A leucine on one strand of the target, peptide-methionine (R)-S-oxide reductase from Rhodobacterales, lies where two helices of an 81-residue minibinder meet the enzyme, offering them both a hydrophobic side chain and a backbone available for hydrogen bonding. All structures and binding effects described here are computed, and none has been measured.

Target sequence: MEYRPGRRGFLTRMLLAATALPAALVGRAHARPARDFDYEYEVTRTEEEWRALLSDYEFAILRQSGTEWARSSPLWNDYRQGDFSCKGCDLQLYSSDWRVALDKGWVFFAHSLPTAVMTDIDPGNPYGLRREEGTAVVEVHCRRCGSHLGHLLVVEGQLVHCVNGTSLIFAPRTG

Starting binder sequence: LSEEIIEKLKKNDPHNFLQKEFIELYRSGKLSEETLKLFDEIADYLWKKYEETGDYKYYAAYKLAEDIADFIFGYLAQKKQ

Predicted structure:
Amino acid sequence: MEYRPGRRGFLTRMLLAATALPAALVGRAHARPARDFDYEYEVTRTEEEWRALLSDYEFAILRQSGTEWARSSPLWNDYRQGDFSCKGCDLQLYSSDWRVALDKGWVFFAHSLPTAVMTDIDPGNPYGLRREEGTAVVEVHCRRCGSHLGHLLVVEGQLVHCVNGTSLIFAPRTG
Amino acid sequence: LSEEIIEKLKKNDPHNFLQKEFIELYRSGKLSEETLKLFDEIADYLWKKYEETGDYKYYAAYKLAEDIADFIFGYLAQKKQ
Repeated sequence: MEYRPGRRGFLTRMLLAATALPAALVGRAHARPARDFDYEYEVTRTEEEWRALLSDYEFAILRQSGTEWARSSPLWNDYRQGDFSCKGCDLQLYSSDWRVALDKGWVFFAHSLPTAVMTDIDPGNPYGLRREEGTAVVEVHCRRCGSHLGHLLVVEGQLVHCVNGTSLIFAPRTG
Repeated sequence: LSEEIIEKLKKNDPHNFLQKEFIELYRSGKLSEETLKLFDEIADYLWKKYEETGDYKYYAAYKLAEDIADFIFGYLAQKKQ
């Protein structure tokens, strides 16, 4: 039985501790952290350490769940081939192979690398979307350090990862 | 997971099929615990197909099914507030 990244650990936690899955094998890779106090990110830093690593703007995005202005990152329309990693901890998160070309001003991907990200419920309305009760969307963050990346959104008839370019480091691939 | 859905996943590009099915359910207001469970089962099936074949189309569709399930979960949890 191969380990499958994603929701298994999250579902185990949401269905209460009565589920007998080993904590080390399943729930830590993709668990939602909002209600799961057992999950520990592999990279943790004090606020002072994060502020020393990140600019004030980067801190607001990565650590305070901010959303960059549309078209403000040079990555939003950069379609070079390569890999994207977390600005906060260098975990590889996305590949250019899964970029989705949408003229909306952020970095869009069809999906992440296995076990790279986790999700949470975001009750805000960072994109001005209308919703029945509030504007909650599904937030996406780095599995390794918890830094905010963006959201799962429906854009132009498809579910995509909408990612702040500020949250990413791009490494171009030769070849 | 029904044989009808399995046949549609085999007959079509599974990623495109899942996007279309999800968008229809979402825009018609039909997301539910049942659809959450369905996409979890679809994800399990597609992962198994990827393991058996090594075919990237099943990996891409598996990741989408997981994202859909996460989206449905968040959508339903928000509505329970």

That leucine is Leu159, which forms a nonpolar patch with the target's Leu152 and Val154. The starting binder covers the patch with Gln19, Phe22, Ile23 and Tyr26 from helix 2 and Asp67, Ile68 and Phe71 from helix 4. Earlier in helix 4, Tyr56, Tyr59 and Lys63 meet the target loops bearing Trp98, His111 and Pro114, while Asp40 and Asp44 of helix 3 pair with the target's Arg7 and Arg8. Each round makes one or more swaps in the reference, the best design up to that point, and is judged against it.

In round 1, Phe73Tyr, engineered into the reference, is predicted to preserve binding to the target. Phe73, on binder helix 4, rests against the target's Arg32, whereas the tyrosine lies against Arg35 and Ile121 in an altered pose. New hydrogen bonds run from binder Tyr59 to the backbone of target Ser112 and from binder Asp70 to target Thr119. These changes bring no net advantage, which suggests that either aromatic ring serves here. The starting design remains the reference.

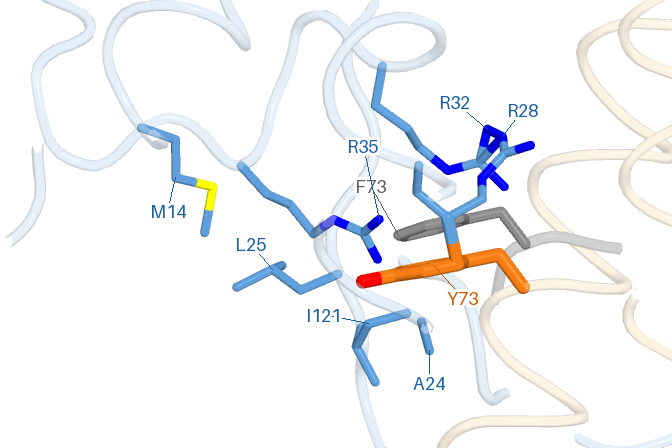
Phe73Tyr is shown with the old side chain in gray, the new one in orange and target residues, including Arg32, Arg35 and Ile121, in blue. Dashes in these pictures mark polar contacts in a single prediction; the discussion ignores those that don't recur across predictions.

Variant Phe22Gln, in round 2, behaves in the model as a severely compromised binder. Phe22 of helix 2 presses its ring against the target's Val154 and Leu159, and with glutamine there the binder cannot be placed reliably on the target. A polar amide is probably a poor substitute for a broad nonpolar face against these aliphatic side chains. The swap is discarded.

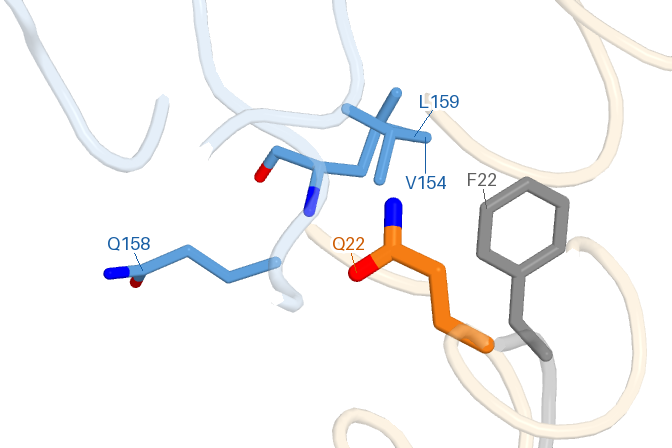
Phe22Gln is shown beside target residues Val154, Gln158 and Leu159.

Round 3 evaluates Asp40Tyr together with Glu51Lys, and the predicted effect on binding is strongly unfavorable. Both lie on binder helix 3. Asp40 forms a salt bridge with the target's Arg7, while the tyrosine finds no lasting partner, and position 51 has none before or after. The binder moves, and its Tyr56 loses the hydrogen bond to target Trp98. Removing acidic residues and adding a lysine may suit the target's arginine-rich N-terminal region poorly, but the two effects cannot be separated. Neither swap is kept.

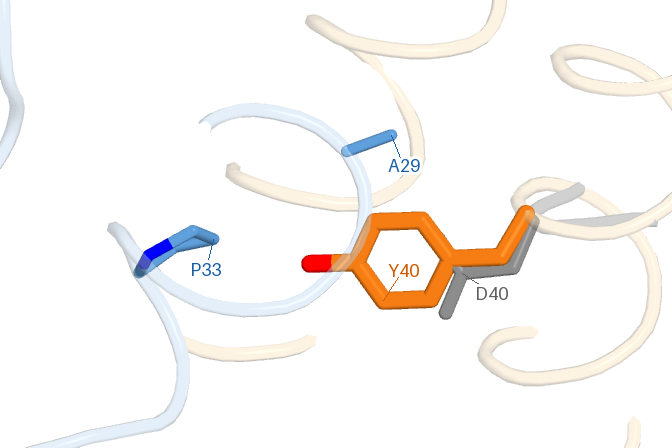
Asp40Tyr is shown with target residues Ala29 and Pro33.

For round 4, the expectation is that Phe22Leu with Glu51Arg greatly weakens binding. The contact of binder Phe22 with target Val154 and Leu159 gives way to a complex with no well-defined arrangement. Leucine keeps position 22 hydrophobic, so the size and flat shape of the ring may matter as well. However, the accompanying swap reverses a charge at binder position 51, which could contribute even though Glu51 makes no sustained contact with the target. The reference is unchanged.

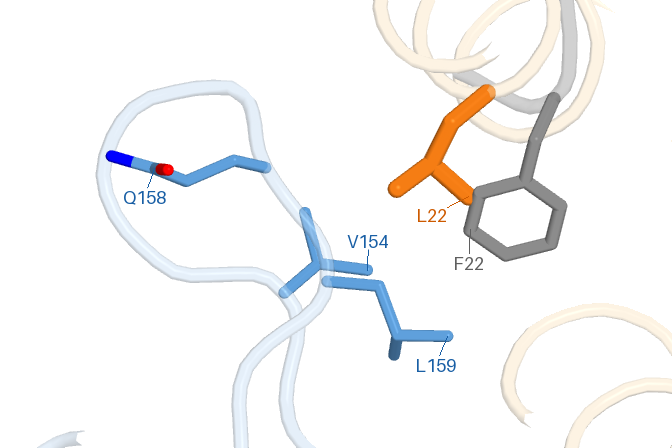
Phe22Leu is shown next to Val154, Gln158 and Leu159 of the target.

Upon Asp70Pro, in round 5, the complex is predicted to form less readily. Asp70 of helix 4 sits against the target's Thr119, whereas proline only grazes Thr119, Val138 and Leu152. As the binder repositions, its Phe71 gains contact with target Leu152, but its Tyr56 no longer packs against Trp98. Proline lacks the backbone amide hydrogen that a helix relies on, so distortion of helix 4 is a plausible cause. Asp70 stays.

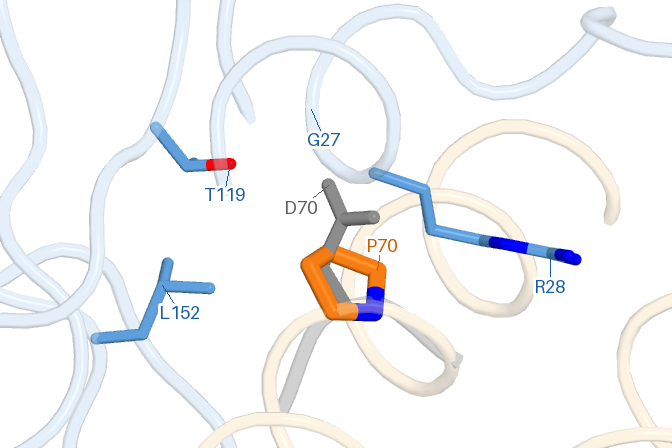
Asp70Pro is shown with target residues including Thr119 and Leu152.

With Gln78Glu, in round 6, the binder is expected to hold the target far less avidly. Gln78, near the end of helix 4, only brushes the target's Ala136, yet the glutamate variant has no dependable binding geometry. So light a contact does not explain so large a loss, although a negative charge may be unwelcome at this spot. The swap is dropped.

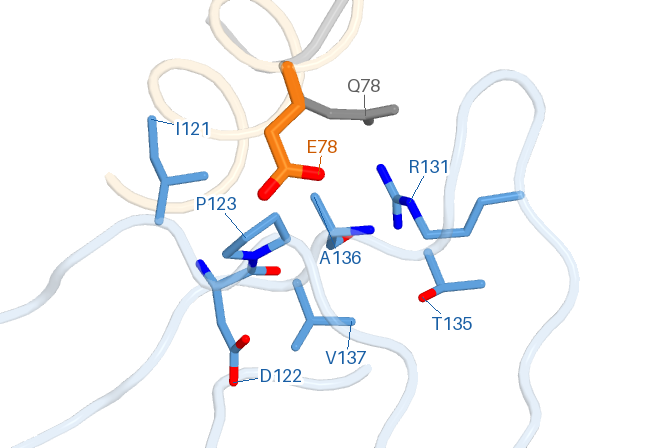
Gln78Glu is shown among target residues including Ile121, Asp122, Pro123, Thr135 and Ala136.

Introduced into the reference in round 7, Asp67Lys sharply loosens predicted binding. Asp67, in the middle of helix 4, lies against the target's Leu152 and His161 and hydrogen bonds to the histidine. With lysine, the model settles on no clear placement for the binder. The short carboxylate probably fits this position in both reach and hydrogen bonding, and a long, positively charged side chain is unlikely to reproduce either. Asp67 is retained.

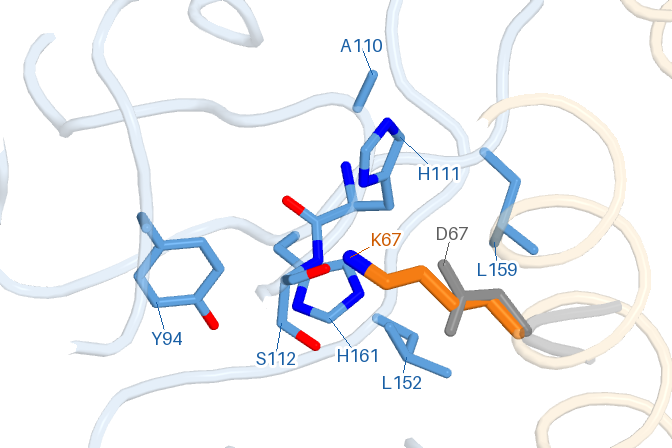
Asp67Lys is shown with target residues including His111, Leu152, Leu159 and His161.

The round 8 variant, carrying His15Leu and Arg27Lys, is modelled as a much poorer binder. On helix 2, His15 skims the target's Ala110 and Arg27 skims Gly157, and neither replacement keeps a persistent contact. The pose changes, separating binder Ile23 from target Val154 and breaking the hydrogen bond between binder Tyr56 and target Trp98. One or both of these peripheral residues may help to position the helix, though their direct contacts are too faint to account for the loss. Both swaps are set aside.

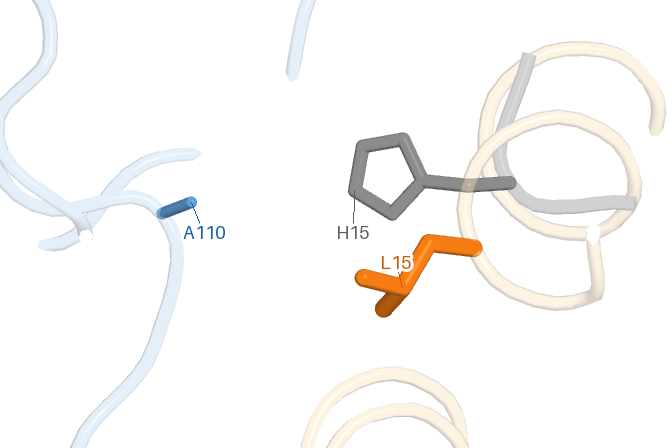
His15Leu is shown near the target's Ala110.

Tyr59His is assessed in round 9, and the computed effect on binding is unfavorable. Both side chains at this helix 4 position lie against the target's Pro114, although the binder sits differently with histidine. Since the contact survives, the cause is not evident. The smaller, more polar imidazole may simply cover the proline ring less well than tyrosine does. The reference keeps Tyr59.

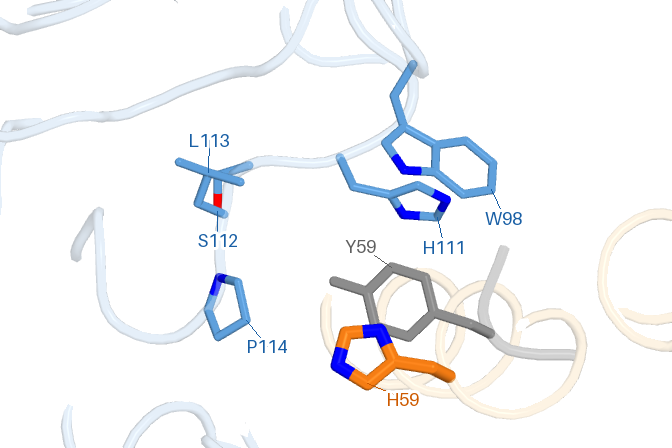
Tyr59His is shown with target Trp98 and the loop from His111 to Pro114.

In round 10, the prediction is that Ala60Ser strengthens binding. Alanine and serine alike make only glancing contact from helix 4 to the target's His111. The differences appear elsewhere, as binder Leu64 comes to rest on target Leu159 and binder Asp70 gains a hydrogen bond to target Thr119. The benefit therefore seems indirect, perhaps a subtle adjustment in how the helix is seated. The Thr119 bond is unlikely to be the whole explanation, because it also appears in round 1 without a gain. The Ala60Ser design becomes the reference.

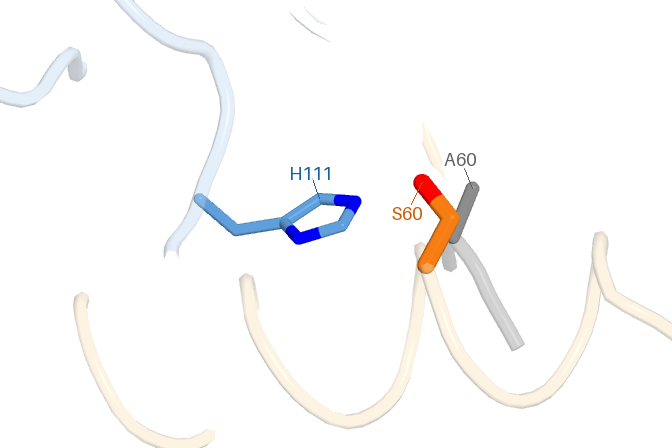
Ala60Ser is shown beside the target's His111.

Upon Ile23Ser and Leu64Tyr, in round 11, the modelled complex forms much less readily. In the reference, Ile23 of helix 2 covers the target's Val154, Gly157 and Gln158, whereas serine scarcely reaches Gly157. On helix 4, Tyr64 keeps the leucine's contact with target Leu159 and adds a hydrogen bond to its backbone. The binder is displaced, however, and its Gln19 loses both its hydrogen bond and its packing with Leu159, while its Tyr59 parts from target His111. The tyrosine may compete with Gln19, and the serine may leave nonpolar surface uncovered, but neither effect is isolated. The pair is not carried forward.

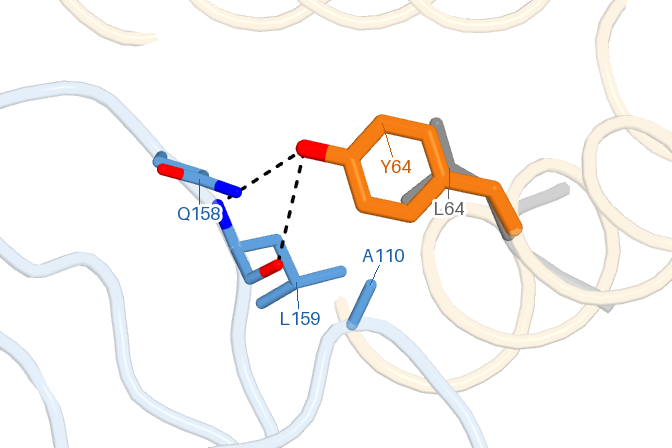
Leu64Tyr is shown with target residues Ala110, Gln158 and Leu159.

With Gln19Asn, in round 12, the binder is predicted to engage the target far less avidly. Gln19 of helix 2 lies along the target's Gln158 and Leu159 and hydrogen bonds to the Leu159 backbone. The asparagine variant yields no trustworthy docked structure. Asparagine has the same amide on a side chain one methylene shorter, so reach is the likely issue, particularly as a strand backbone has little freedom to move toward it. Gln19 stays in place.

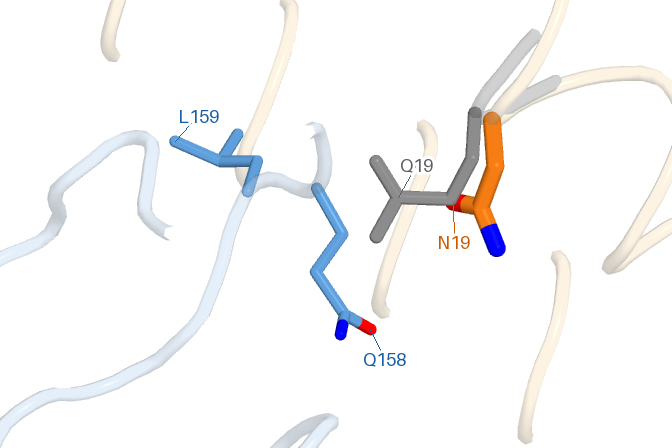
Gln19Asn is shown alongside Gln158 and Leu159 of the target.

Built into the reference in round 13, Ile23Leu and Leu46Phe loosen computed binding. Leucine at binder position 23 still meets the target's Gly157 but gives up Val154 and Gln158. Position 46, on helix 3, makes no consistent target contact with either side chain. The binder's placement changes, and its Leu64 comes away from target Leu159. The branching of isoleucine may fit this surface better than that of its isomer, although the bulkier Phe46 could also disturb the binder's own packing. Neither swap is adopted.

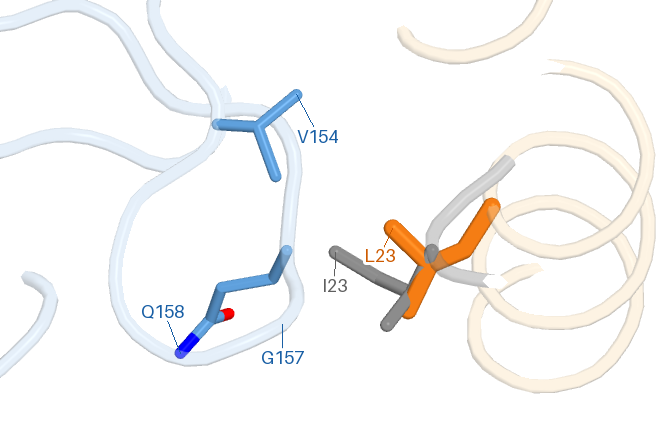
Ile23Leu is shown with target residues Val154, Gly157 and Gln158.

Variant Ile68Trp, in round 14, is predicted to behave as a badly compromised binder. Ile68 of helix 4 is among the side chains surrounding the target's Leu159, and with tryptophan no convincing binding mode emerges. The indole is probably too large for a space shared with the binder's Phe22 and Phe71, so that the added hydrophobic bulk crowds the interface. Ile68 is kept.

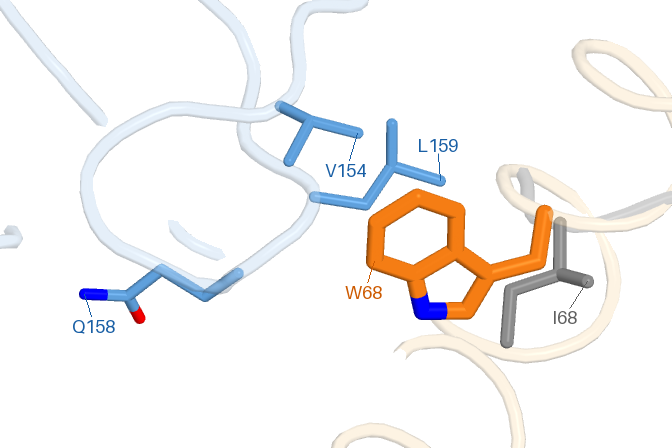
Ile68Trp is shown near target residues Val154, Gln158 and Leu159.

Round 15 evaluates Gly74Ala with Gln78Leu, and the predicted effect on binding is favorable. The positions are one turn apart on helix 4. Gly74 makes only marginal contact with the target's Ile121, Ala136 and Val138, whereas alanine sets its methyl group against Ile121. Gln78 lies against target Thr135 in the reference, and leucine instead meets Ile121 and Pro123. Together the swaps appear to extend the nonpolar interface, and alanine may also steady the helix, but neither can be credited alone. Both are carried forward.

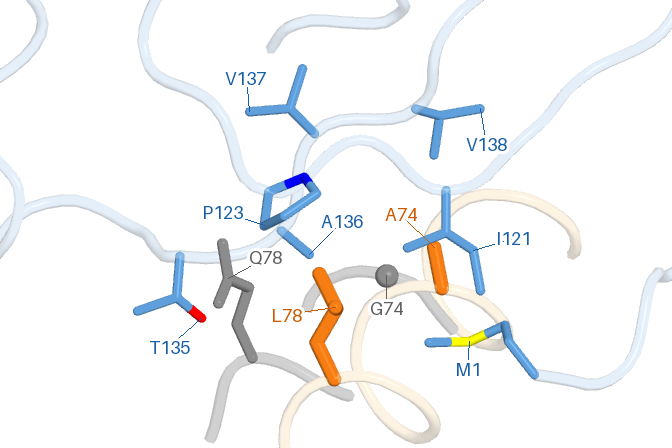
Gly74Ala and Gln78Leu are shown with target residues including Ile121, Pro123, Thr135 and Val138.

The best design overall combines Ala60Ser, Gly74Ala and Gln78Leu. It is predicted to bind better than the starting design, and its interface is modelled with confidence.

Final binder sequence: LSEEIIEKLKKNDPHNFLQKEFIELYRSGKLSEETLKLFDEIADYLWKKYEETGDYKYYSAYKLAEDIADFIFAYLALKKQ

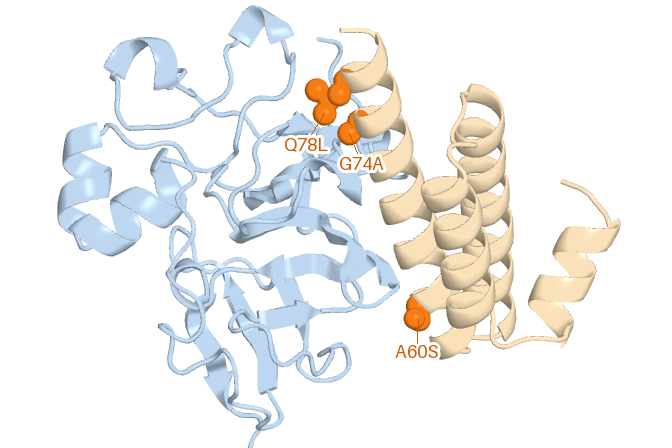
The whole final complex is shown with the target in pale blue, the binder in pale orange and the side chains that differ from the start as orange spheres.

The predictions favor a binder that fits closely around the target's Val154 and Leu159. This means an aromatic ring at binder position 22, isoleucines at 23 and 68, and a glutamine at 19 long enough to reach the Leu159 backbone, with the untested Tyr26 and Phe71 completing the cover. Along helix 4, they favor tyrosines at 56 and 59 against the target's Trp98, His111 and Pro114, serine over alanine at 60, and aspartates at 67 and 70 to hydrogen bond with target His161 and Thr119. Position 73 accepts phenylalanine or tyrosine, and alanine at 74 paired with leucine at 78 suits the target's Ile121 and Pro123. Acidic residues on helix 3 appear worth keeping, with Asp40 and Asp44 pairing with target Arg4 and Arg7 in the final model. The predictions disfavor polar, shortened or oversized side chains around Leu159, histidine at 59, lysine at 67, proline at 70 and glutamate at 78.